Mutating a nanobody against a Paramoeba aestuarina leucine-rich repeat protein

The target is a leucine-rich repeat protein from Paramoeba aestuarina, possibly a single domain of it: MSQQTLMELFIKGMTNSGALTEIGDVDDFETWRGIQLNDSNDLVEIHWAYFDIGGSVALEWLPPTVESVALNNNFLIGSLDLSLLQSPLWHFDVSYNVFRGEIRLDRLPKSLRVLNVSKNKLDGSIDLEHLPAGLEALHLNGNSFEGIVCLNNLPEELVGLDLSENFFCGELDLTSLPPNIRHVHLYENSFSGVTDFSQLPPSLENFDISSTLVEGEATVKDDQDFTFPLAVTVNRN

The starting nanobody, numbered sequentially along the chain like the target: QVQLVESGGALVQPGGSLRLSCAASGFINLIKAIRWYRQAPGKEREWVAGMEVGTGKTSYEDSVKGRFTISRDDARNTVYLQMNSLKPEDTAVYYCNVEVYLPYWGQGTQVTVSS

Structure prediction before any mutation:
């Protein structure tokens, strides 16, 4: 199947898709806005952020050569079947849309380094124990996710994790965070219980667990950007 | 990955003007926000100005409003900070910052306003 046919199927369910095609030739996807081809004429990037597009996207028709997809800040709807994502895709951003339903994170392509589904209407529970080994950034914030999460099997390459602004609950074990993690946002959730903050990795630059129900005690250096809820006693050195 | 190189820092007299540049390379078509920060000797790094790429909306820290202007030139993949009516308290190292999927920082450029 040609790349032109795949791209036509990929956008078939979209509304306002003229924002992508009208400046060029609708019958020649190489003229469409926001795409990049490599030297072999394979489609490698689709970047359609802020195009006022709506409707659905047919991930099953995403050309298998694509390495980066950004559809953020549109009005896209429907569900997300992330098992349809394939190598060599390393970056997938559908943040700030109106996607709904549950997602599965256990079938992501091994090539994936960045997943951003933040600021949608996604719900259900999330399994963080089977993420791709090379994942560097995971943004799930600003949805309606719920249930318990396990942070003990996060990928070693993870640098940024944002679970904030959801309905996650239960107790957290923060004693086995990845060694190179720099940013962890857990704020505005229903996490609870006495939490051990004594083993946060030295790589951590920004940590926020405010607006939760966790309790405990933390010692924070003056150069650490760490924020805690009222029930955590914070000692500053 | 994104690489940022600031330039344009200099020694100027009070009341003078400078334009700082930040040349970006790498995943430049994925940049969501562009910001300028500064760090004066003995102080914490502070935010100065920002731009949301998708909307073009700009914002400024109160002490620089009306004097500083953030802008960009997409054809050159370059971000600017135009600084007018400079004061000695504007003396600092100025840093370019971009948000892609993580924040990326430049090396900084020194601005000195002599009293």
């Amino acid at each position: 199947m040609s790349q032109q046919t795949l791209m036509e199927l990929f956008i078939k369910g979209m509304t306002n898709s003229g924002a992508l095609t009208e400046i060029g030739d609708v019958d020649d996807f190489e003229t469409w806005r926001g795409i990049q081809l490599n030297d072999s004429n394979d489609l490698v990037e689709i970047h359609w952020a802020y195009f006022d597009i709506g409707g659905s996207v047919a991930l099953e028709w995403l050309p298998p050569t694509v390495e980066s997809v950004a559809l953020n800040n549109n009005f896209l709807i429907g569900s997300l079947d992330l098992s349809l994502l394939q190598s060599p895709l390393w970056h997938f951003d559908v943040s700030y849309n109106v996607f709904r339903g549950e997602i599965r994170l256990d079938r992501l392509p091994k090539s994936l380094r960045v997943l951003n589904v933040s600021k949608n209407k996604l719900d259900g529970s999330i399994d963080l124990e089977h993420l791709p080994a090379g994942l560097e950034a995971l943004h799930l914030n600003g949805n309606s996710f719920e249930g318990i999460v396990c942070l003990n099997n996060l990928p070693e390459e993870l640098v940024g994790l944002d679970l904030s602004e959801n309905f996650f609950c239960g107790e957290l074990d923060l004693t086995s965070l990845p060694p190179n993690i720099r940013h962890v946002h857990l704020y505005e959730n229903s996490f609870s219980g006495v939490t051990d903050f004594s083993q946060l990795p030295p790589s951590l630059e920004n940590f926020d667990i405010s607006s939760t129900l966790v309790e405990g005690e933390a010692t924070v250096k003056d150069d650490q950007d760490f924020t805690f809820p009222l029930a955590v006693t914070v000692n500053r050195n | 990955q994104v690489q940022l190189v600031e330039s344009g820092g200099a020694l100027v007299q009070p009341g003078g003007s400078l334009r700082l540049s930040c040349a970006a390379s790498g995943f430049i078509n994925l940049i969501k926000a562009i910001r300028w920060y500064r760090q004066a000797p003995g102080k914490e790094r502070e935010w100065v100005a920002g731009m949301e790429v998708g909307t073009g909306k700009t914002s400024y820290e109160d002490s620089v409003k009306g004097r500083f202007t953030i802008s960009r030139d997409d054809a050159r993949n370059t971000v600017y900070l135009q600084m007018n009516s400079l004061k000695p308290e504007d003396t600092a190292v100025y840093y370019c910052n971009v948000e892609v999927y993580l924040p990326y920082w430049g090396q900084g450029t020194q601005v000195t306003v002599s009293s």

Every structure and every change in binding described here is a computer prediction, not a measurement.

1. With V100->L in CDR3, the mutant outperforms the starting design in silico. Neither valine nor leucine makes a lasting contact with the target, so the interface offers no direct explanation. The larger side chain may help support the loop that presents the binder's Y101, L102 and P103. This mutant becomes the parent.

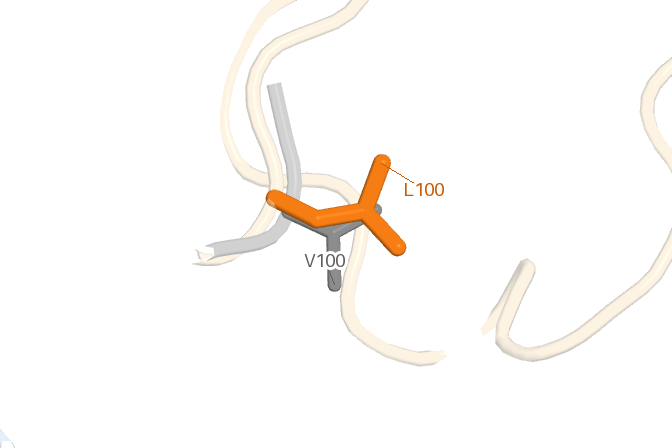
V100->L, with no target residue near enough to draw; in the close-ups the old side chain is gray, the new one orange and the target's residues blue. These views use one predicted model apiece and draw its polar contacts as dashes; the description keeps to bonds found in a majority of the models.

2. N29->T in CDR1 sharply reduces predicted binding. In the parent, N29 only grazes E45 and H47 on the target's strands, yet with threonine the model cannot place the nanobody reliably. Threonine is shorter and branches close to the backbone, so it may miss these polar partners or disturb the shape of the loop.

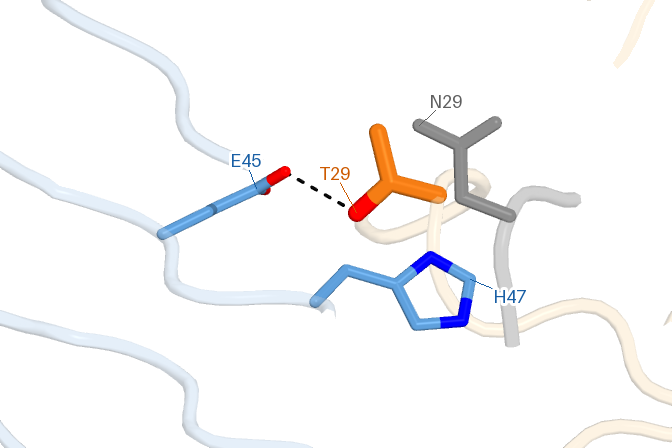
N29->T beside the target's E45 and H47.

3. The L30->M mutant, also in CDR1, underperforms badly in silico. L30 nestles against the target's H47, W90 and H91, and no convincing complex emerges with methionine. Both side chains are hydrophobic, which suggests that these rings favor the compact, branched shape of leucine over a longer, more flexible chain.

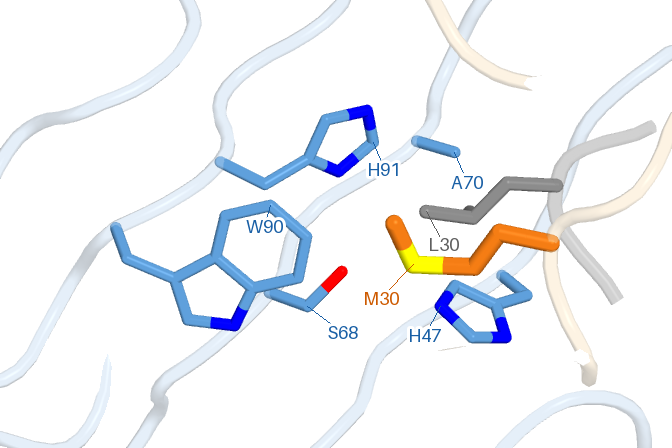
L30->M among the target's H47, S68, A70, W90 and H91.

4. N29->Q in CDR1 is paired with L102->N in CDR3, and predicted binding is greatly reduced. The parent's N29 lightly touches the target's E45 and H47, while L102 rests on the target's A137 and V159; the mutant has no dependable binding mode. Glutamine pushes the amide farther out at 29, and asparagine puts a polar group on a nonpolar patch at 102. Either could be responsible.

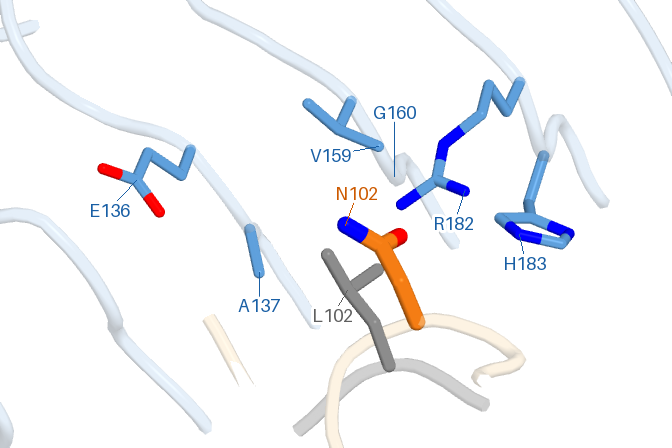
L102->N laid onto the parent's pose, with the target's E136, A137, V159, G160, R182 and H183.

5. Predicted binding is improved by F27->Y in CDR1. Both rings lie against W90, in a loop of the target, and the added hydroxyl makes no identified hydrogen bond. The contacts therefore leave the gain unexplained, although a polar tip may suit a ring that is partly exposed to water. Y27 joins L100 in the parent.

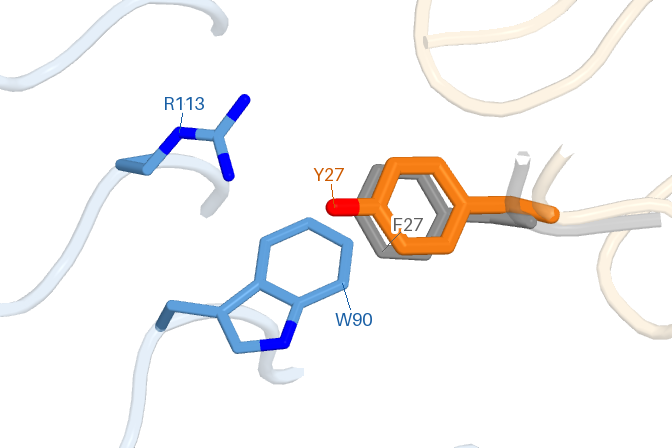
F27->Y next to the target's W90 and R113.

6. Combining G54->L in CDR2 with Y101->D in CDR3 gives a mutant that underperforms by a wide margin in silico. In the parent, G54 just brushes the target's Y50, while Y101 lies against W90, V114 and A137 and hydrogen-bonds through its backbone to the target's H139. The mutant cannot be docked with any certainty. Aspartate replaces a broad ring with a small charge on a largely hydrophobic surface, a plausible cause, but leucine could also crowd the space that glycine leaves open.

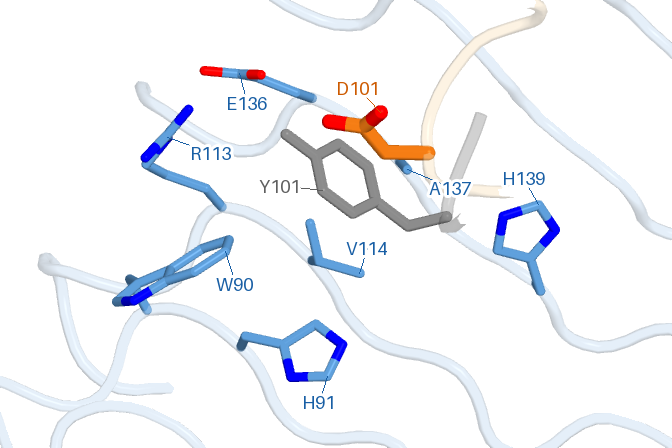
Y101->D superposed on the parent's pose, with the target's W90, H91, R113, V114, E136, A137 and H139.

7. T55->M in CDR2 leaves predicted binding essentially unchanged. Methionine leans on the target's Y50, as threonine does, while elsewhere the binder's Y101 loses its contact with A137. A longer, more hydrophobic side chain seems to gain little against this loop of the target, and the parent keeps T55.

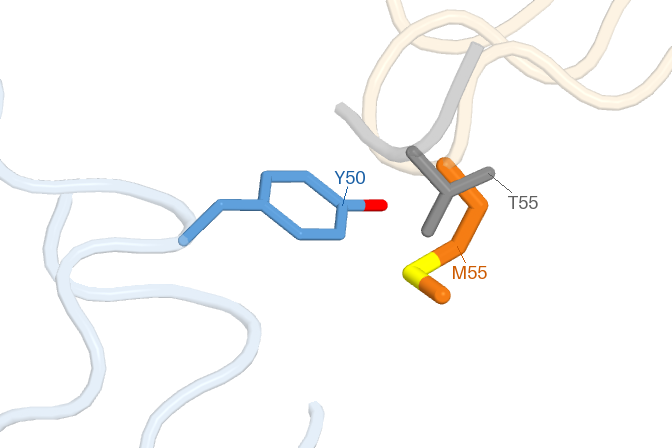
T55->M beside the target's Y50.

8. In CDR3, P103->M reduces predicted binding. Proline sits against H183 on one of the target's strands, whereas methionine finds no consistent partner despite its greater reach. Proline also restricts the backbone, so the mutation probably costs both a ring-to-ring contact and some of the loop's rigidity. The parent is retained.

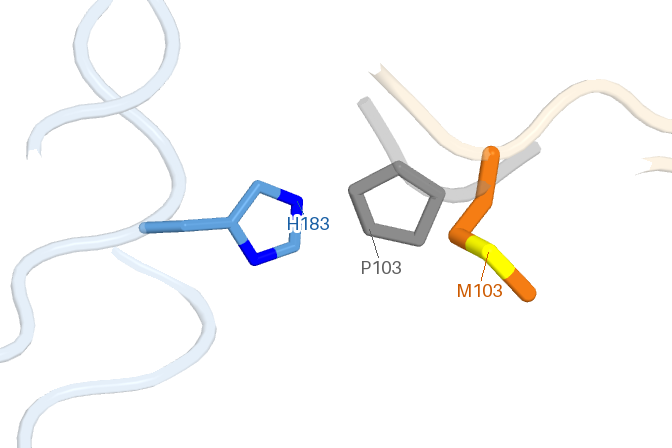
P103->M near the target's H183.

9. The CDR3 mutant Y101->R falls far short of the parent in silico. Tyrosine covers the target's W90, V114 and A137, with its backbone bonded to H139, and with arginine the model settles on no trustworthy arrangement. Arginine could in principle make the same backbone bond, so the side chain is the likelier problem. A flexible, charged chain seems a poor substitute for an aromatic ring on this patch.

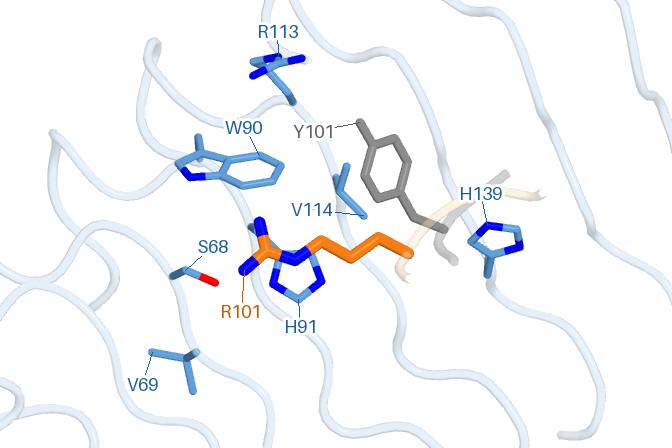
Y101->R placed on the parent's pose, with the target's S68, V69, W90, H91, R113, V114 and H139.

10. Two CDR1 mutations, Y27->H and L30->E, together bring a steep reduction in predicted binding. In this parent, Y27 contacts the target's W90 and L30 contacts W90 and H91; the mutant's position on the target is left unresolved. Histidine offers a smaller, more polar ring, and glutamate brings a charge into a spot that leucine fills with hydrocarbon. Both could weaken the packing around W90, and their effects cannot be separated.

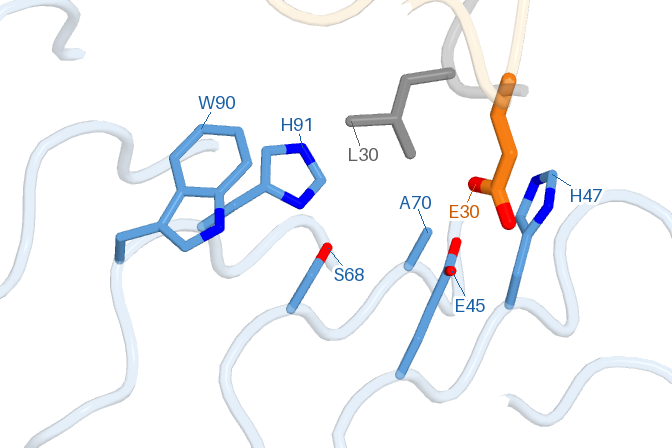
L30->E laid onto the parent's pose, with the target's E45, H47, S68, A70, W90 and H91.

11. With Y101->F in CDR3, predicted binding is again heavily reduced. Only the hydroxyl is removed, yet the model no longer finds a credible complex. The parent's contacts do not account for this, since phenylalanine should be able to meet the target's W90, V114 and A137, and the bond to H139 comes from the backbone. Aromatic character alone is apparently insufficient, and the extra size or polarity of tyrosine may matter.

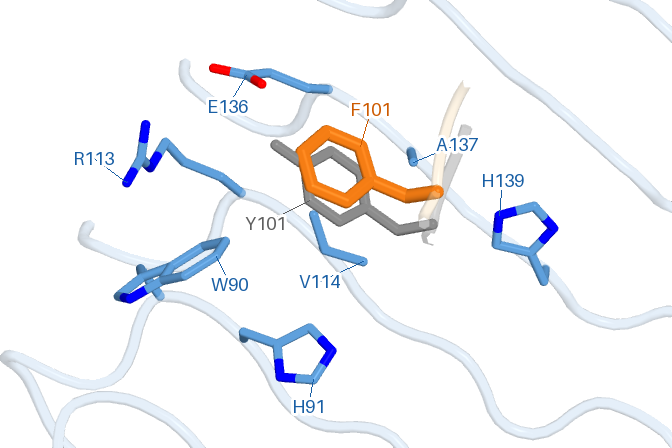
Y101->F among the target's W90, H91, R113, V114, E136, A137 and H139.

12. Y27->D in CDR1 underperforms severely in silico. The tyrosine ring that lies on the target's W90 gives way to a short carboxylate, and the predicted complex becomes unreliable. Since phenylalanine and tyrosine both make this contact, the likely requirement is a broad aromatic surface to meet the indole, which aspartate cannot supply.

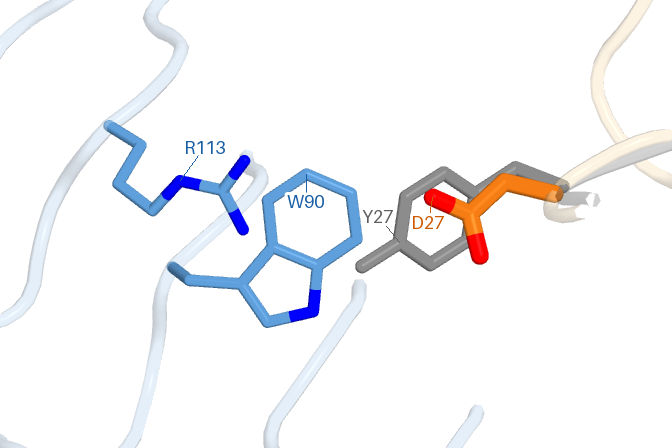
Y27->D superposed on the parent's pose, with the target's W90 and R113.

13. When N29->L in CDR1 accompanies G54->A in CDR2, predicted binding is much reduced. In the current parent, N29 hydrogen-bonds to the target's E45 and G54 is only just in touch with Y50; the mutant has no well-defined placement. Leucine's side chain cannot make that bond, and even a methyl group at 54 might strain a turn that relies on glycine. The result agrees with the other replacements of N29, but it does not isolate either mutation.

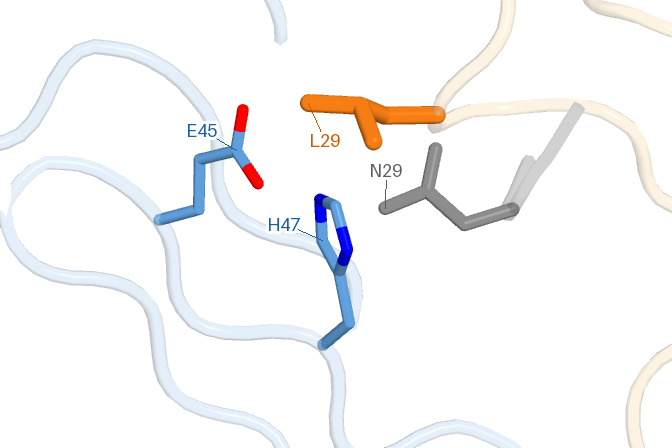
N29->L beside the target's E45 and H47.

14. The mutant carrying T55->M in CDR2 and Y101->W in CDR3 outperforms the parent in silico. Tryptophan keeps tyrosine's contacts with the target's W90, V114 and A137, along with the backbone bond to H139, while M55 loses the hold that threonine has on Y50. Because T55->M alone is neutral on this same parent, W101 is the probable source of the gain, although it is not tested by itself. The indole may cover the patch more fully and, like tyrosine but unlike phenylalanine, it is a ring with a polar group. Both mutations pass into the parent.

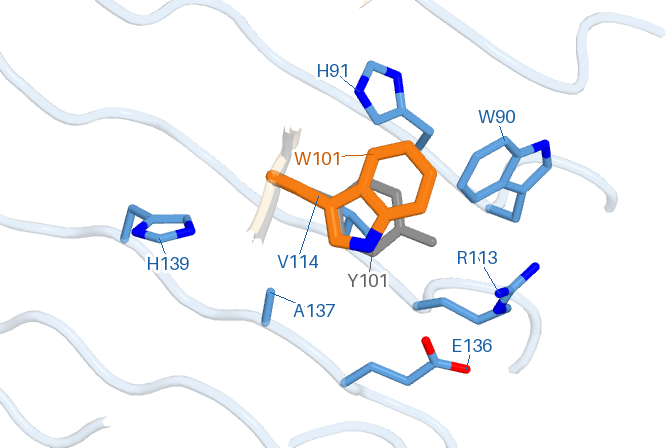
Y101->W among the target's W90, H91, R113, V114, E136, A137 and H139.

15. Predicted binding is reduced when CDR3 takes L102->F. Leucine sits on the target's A137 and V159, whereas phenylalanine keeps V159, leaves A137 and reaches H183. The binder's P103 loses its own contact with H183, and W101 picks up the target's H91. The bulkier ring seems to shift its neighbors, with the new contacts failing to make up for the old. L102 stays.

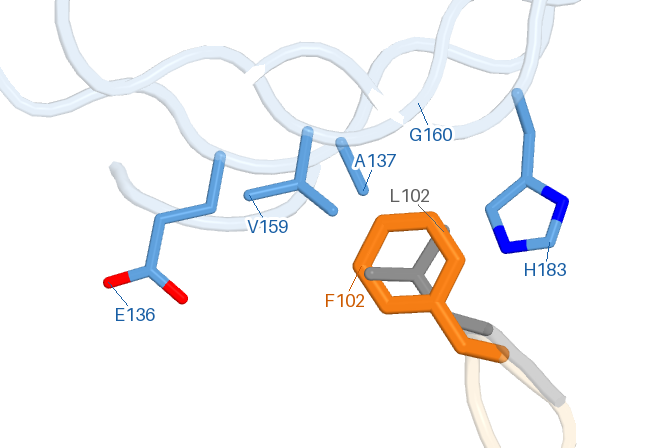
L102->F with the target's E136, A137, V159, G160 and H183.

16. L30->N in CDR1 together with L102->H in CDR3 underperforms markedly in silico. The parent's L30 rests against the target's H47 and H91, and its L102 against A137 and V159, but the mutant yields no believable complex. Each mutation makes a hydrophobic contact residue polar, and the loss could stem from either or both.

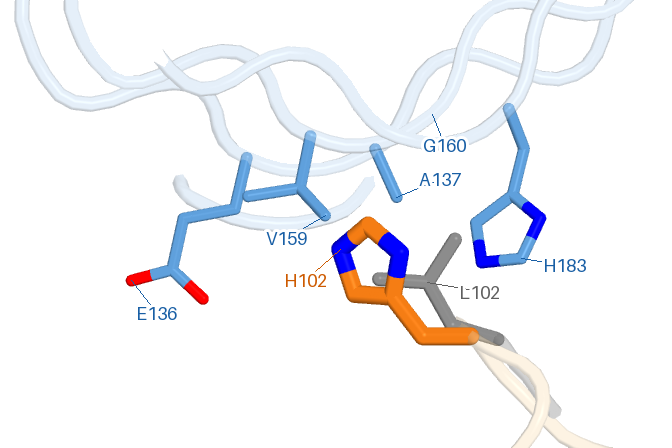
L102->H placed on the parent's pose, with the target's E136, A137, V159, G160 and H183.

The best design overall is mutant 14, which carries F27->Y, T55->M, V100->L and Y101->W. Its predicted binding is greatly improved over the starting design, although the modelled interface is only moderately certain.

Its sequence is: QVQLVESGGALVQPGGSLRLSCAASGYINLIKAIRWYRQAPGKEREWVAGMEVGMGKTSYEDSVKGRFTISRDDARNTVYLQMNSLKPEDTAVYYCNVELWLPYWGQGTQVTVSS

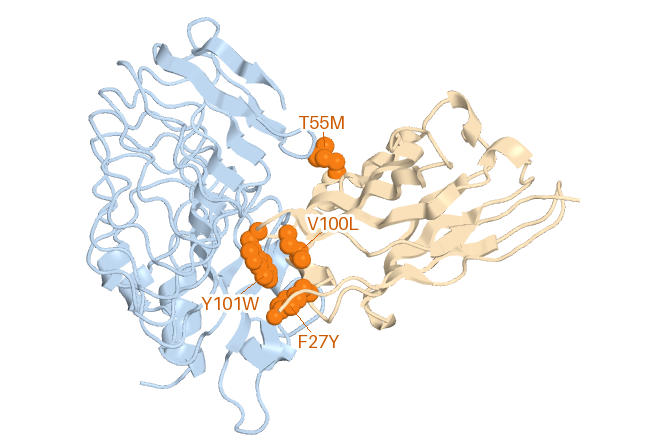
The whole final complex, with the target pale blue, the binder pale orange and the side chains that differ from the start shown as orange spheres.

The predictions favor a binder that uses CDR1 and CDR3 to cover the target's strands and the neighboring W90. In CDR3, position 101 does best with a large aromatic side chain, apparently tryptophan ahead of tyrosine, lying over the target's W90, V114 and A137 while its backbone bonds to H139. Leucine at 102 fits the target's A137 and V159, and proline at 103 meets H183. Leucine is preferred to valine at 100, despite making no regular contact.

In CDR1, the predictions favor tyrosine at 27 against the target's W90 and leucine at 30 against H47 and H91. Asparagine at 29 sits by the target's E45 and H47, bonding to H47 in the final model, and every mutant that replaces it fares far worse. The binder's K32 forms a salt bridge with the target's D93 in both the starting and final models, but is never mutated. In CDR2, position 55 tolerates threonine or methionine, while G54 is changed only alongside other mutations, so its importance remains open.

The changes to avoid, on these predictions, are charges in place of the rings at 27 and 101, methionine in place of the proline at 103, and probably polar side chains at 30 and 102. Similar chemistry is no guarantee either: threonine at 29, methionine at 30, and phenylalanine at 101 or 102 each reduce predicted binding.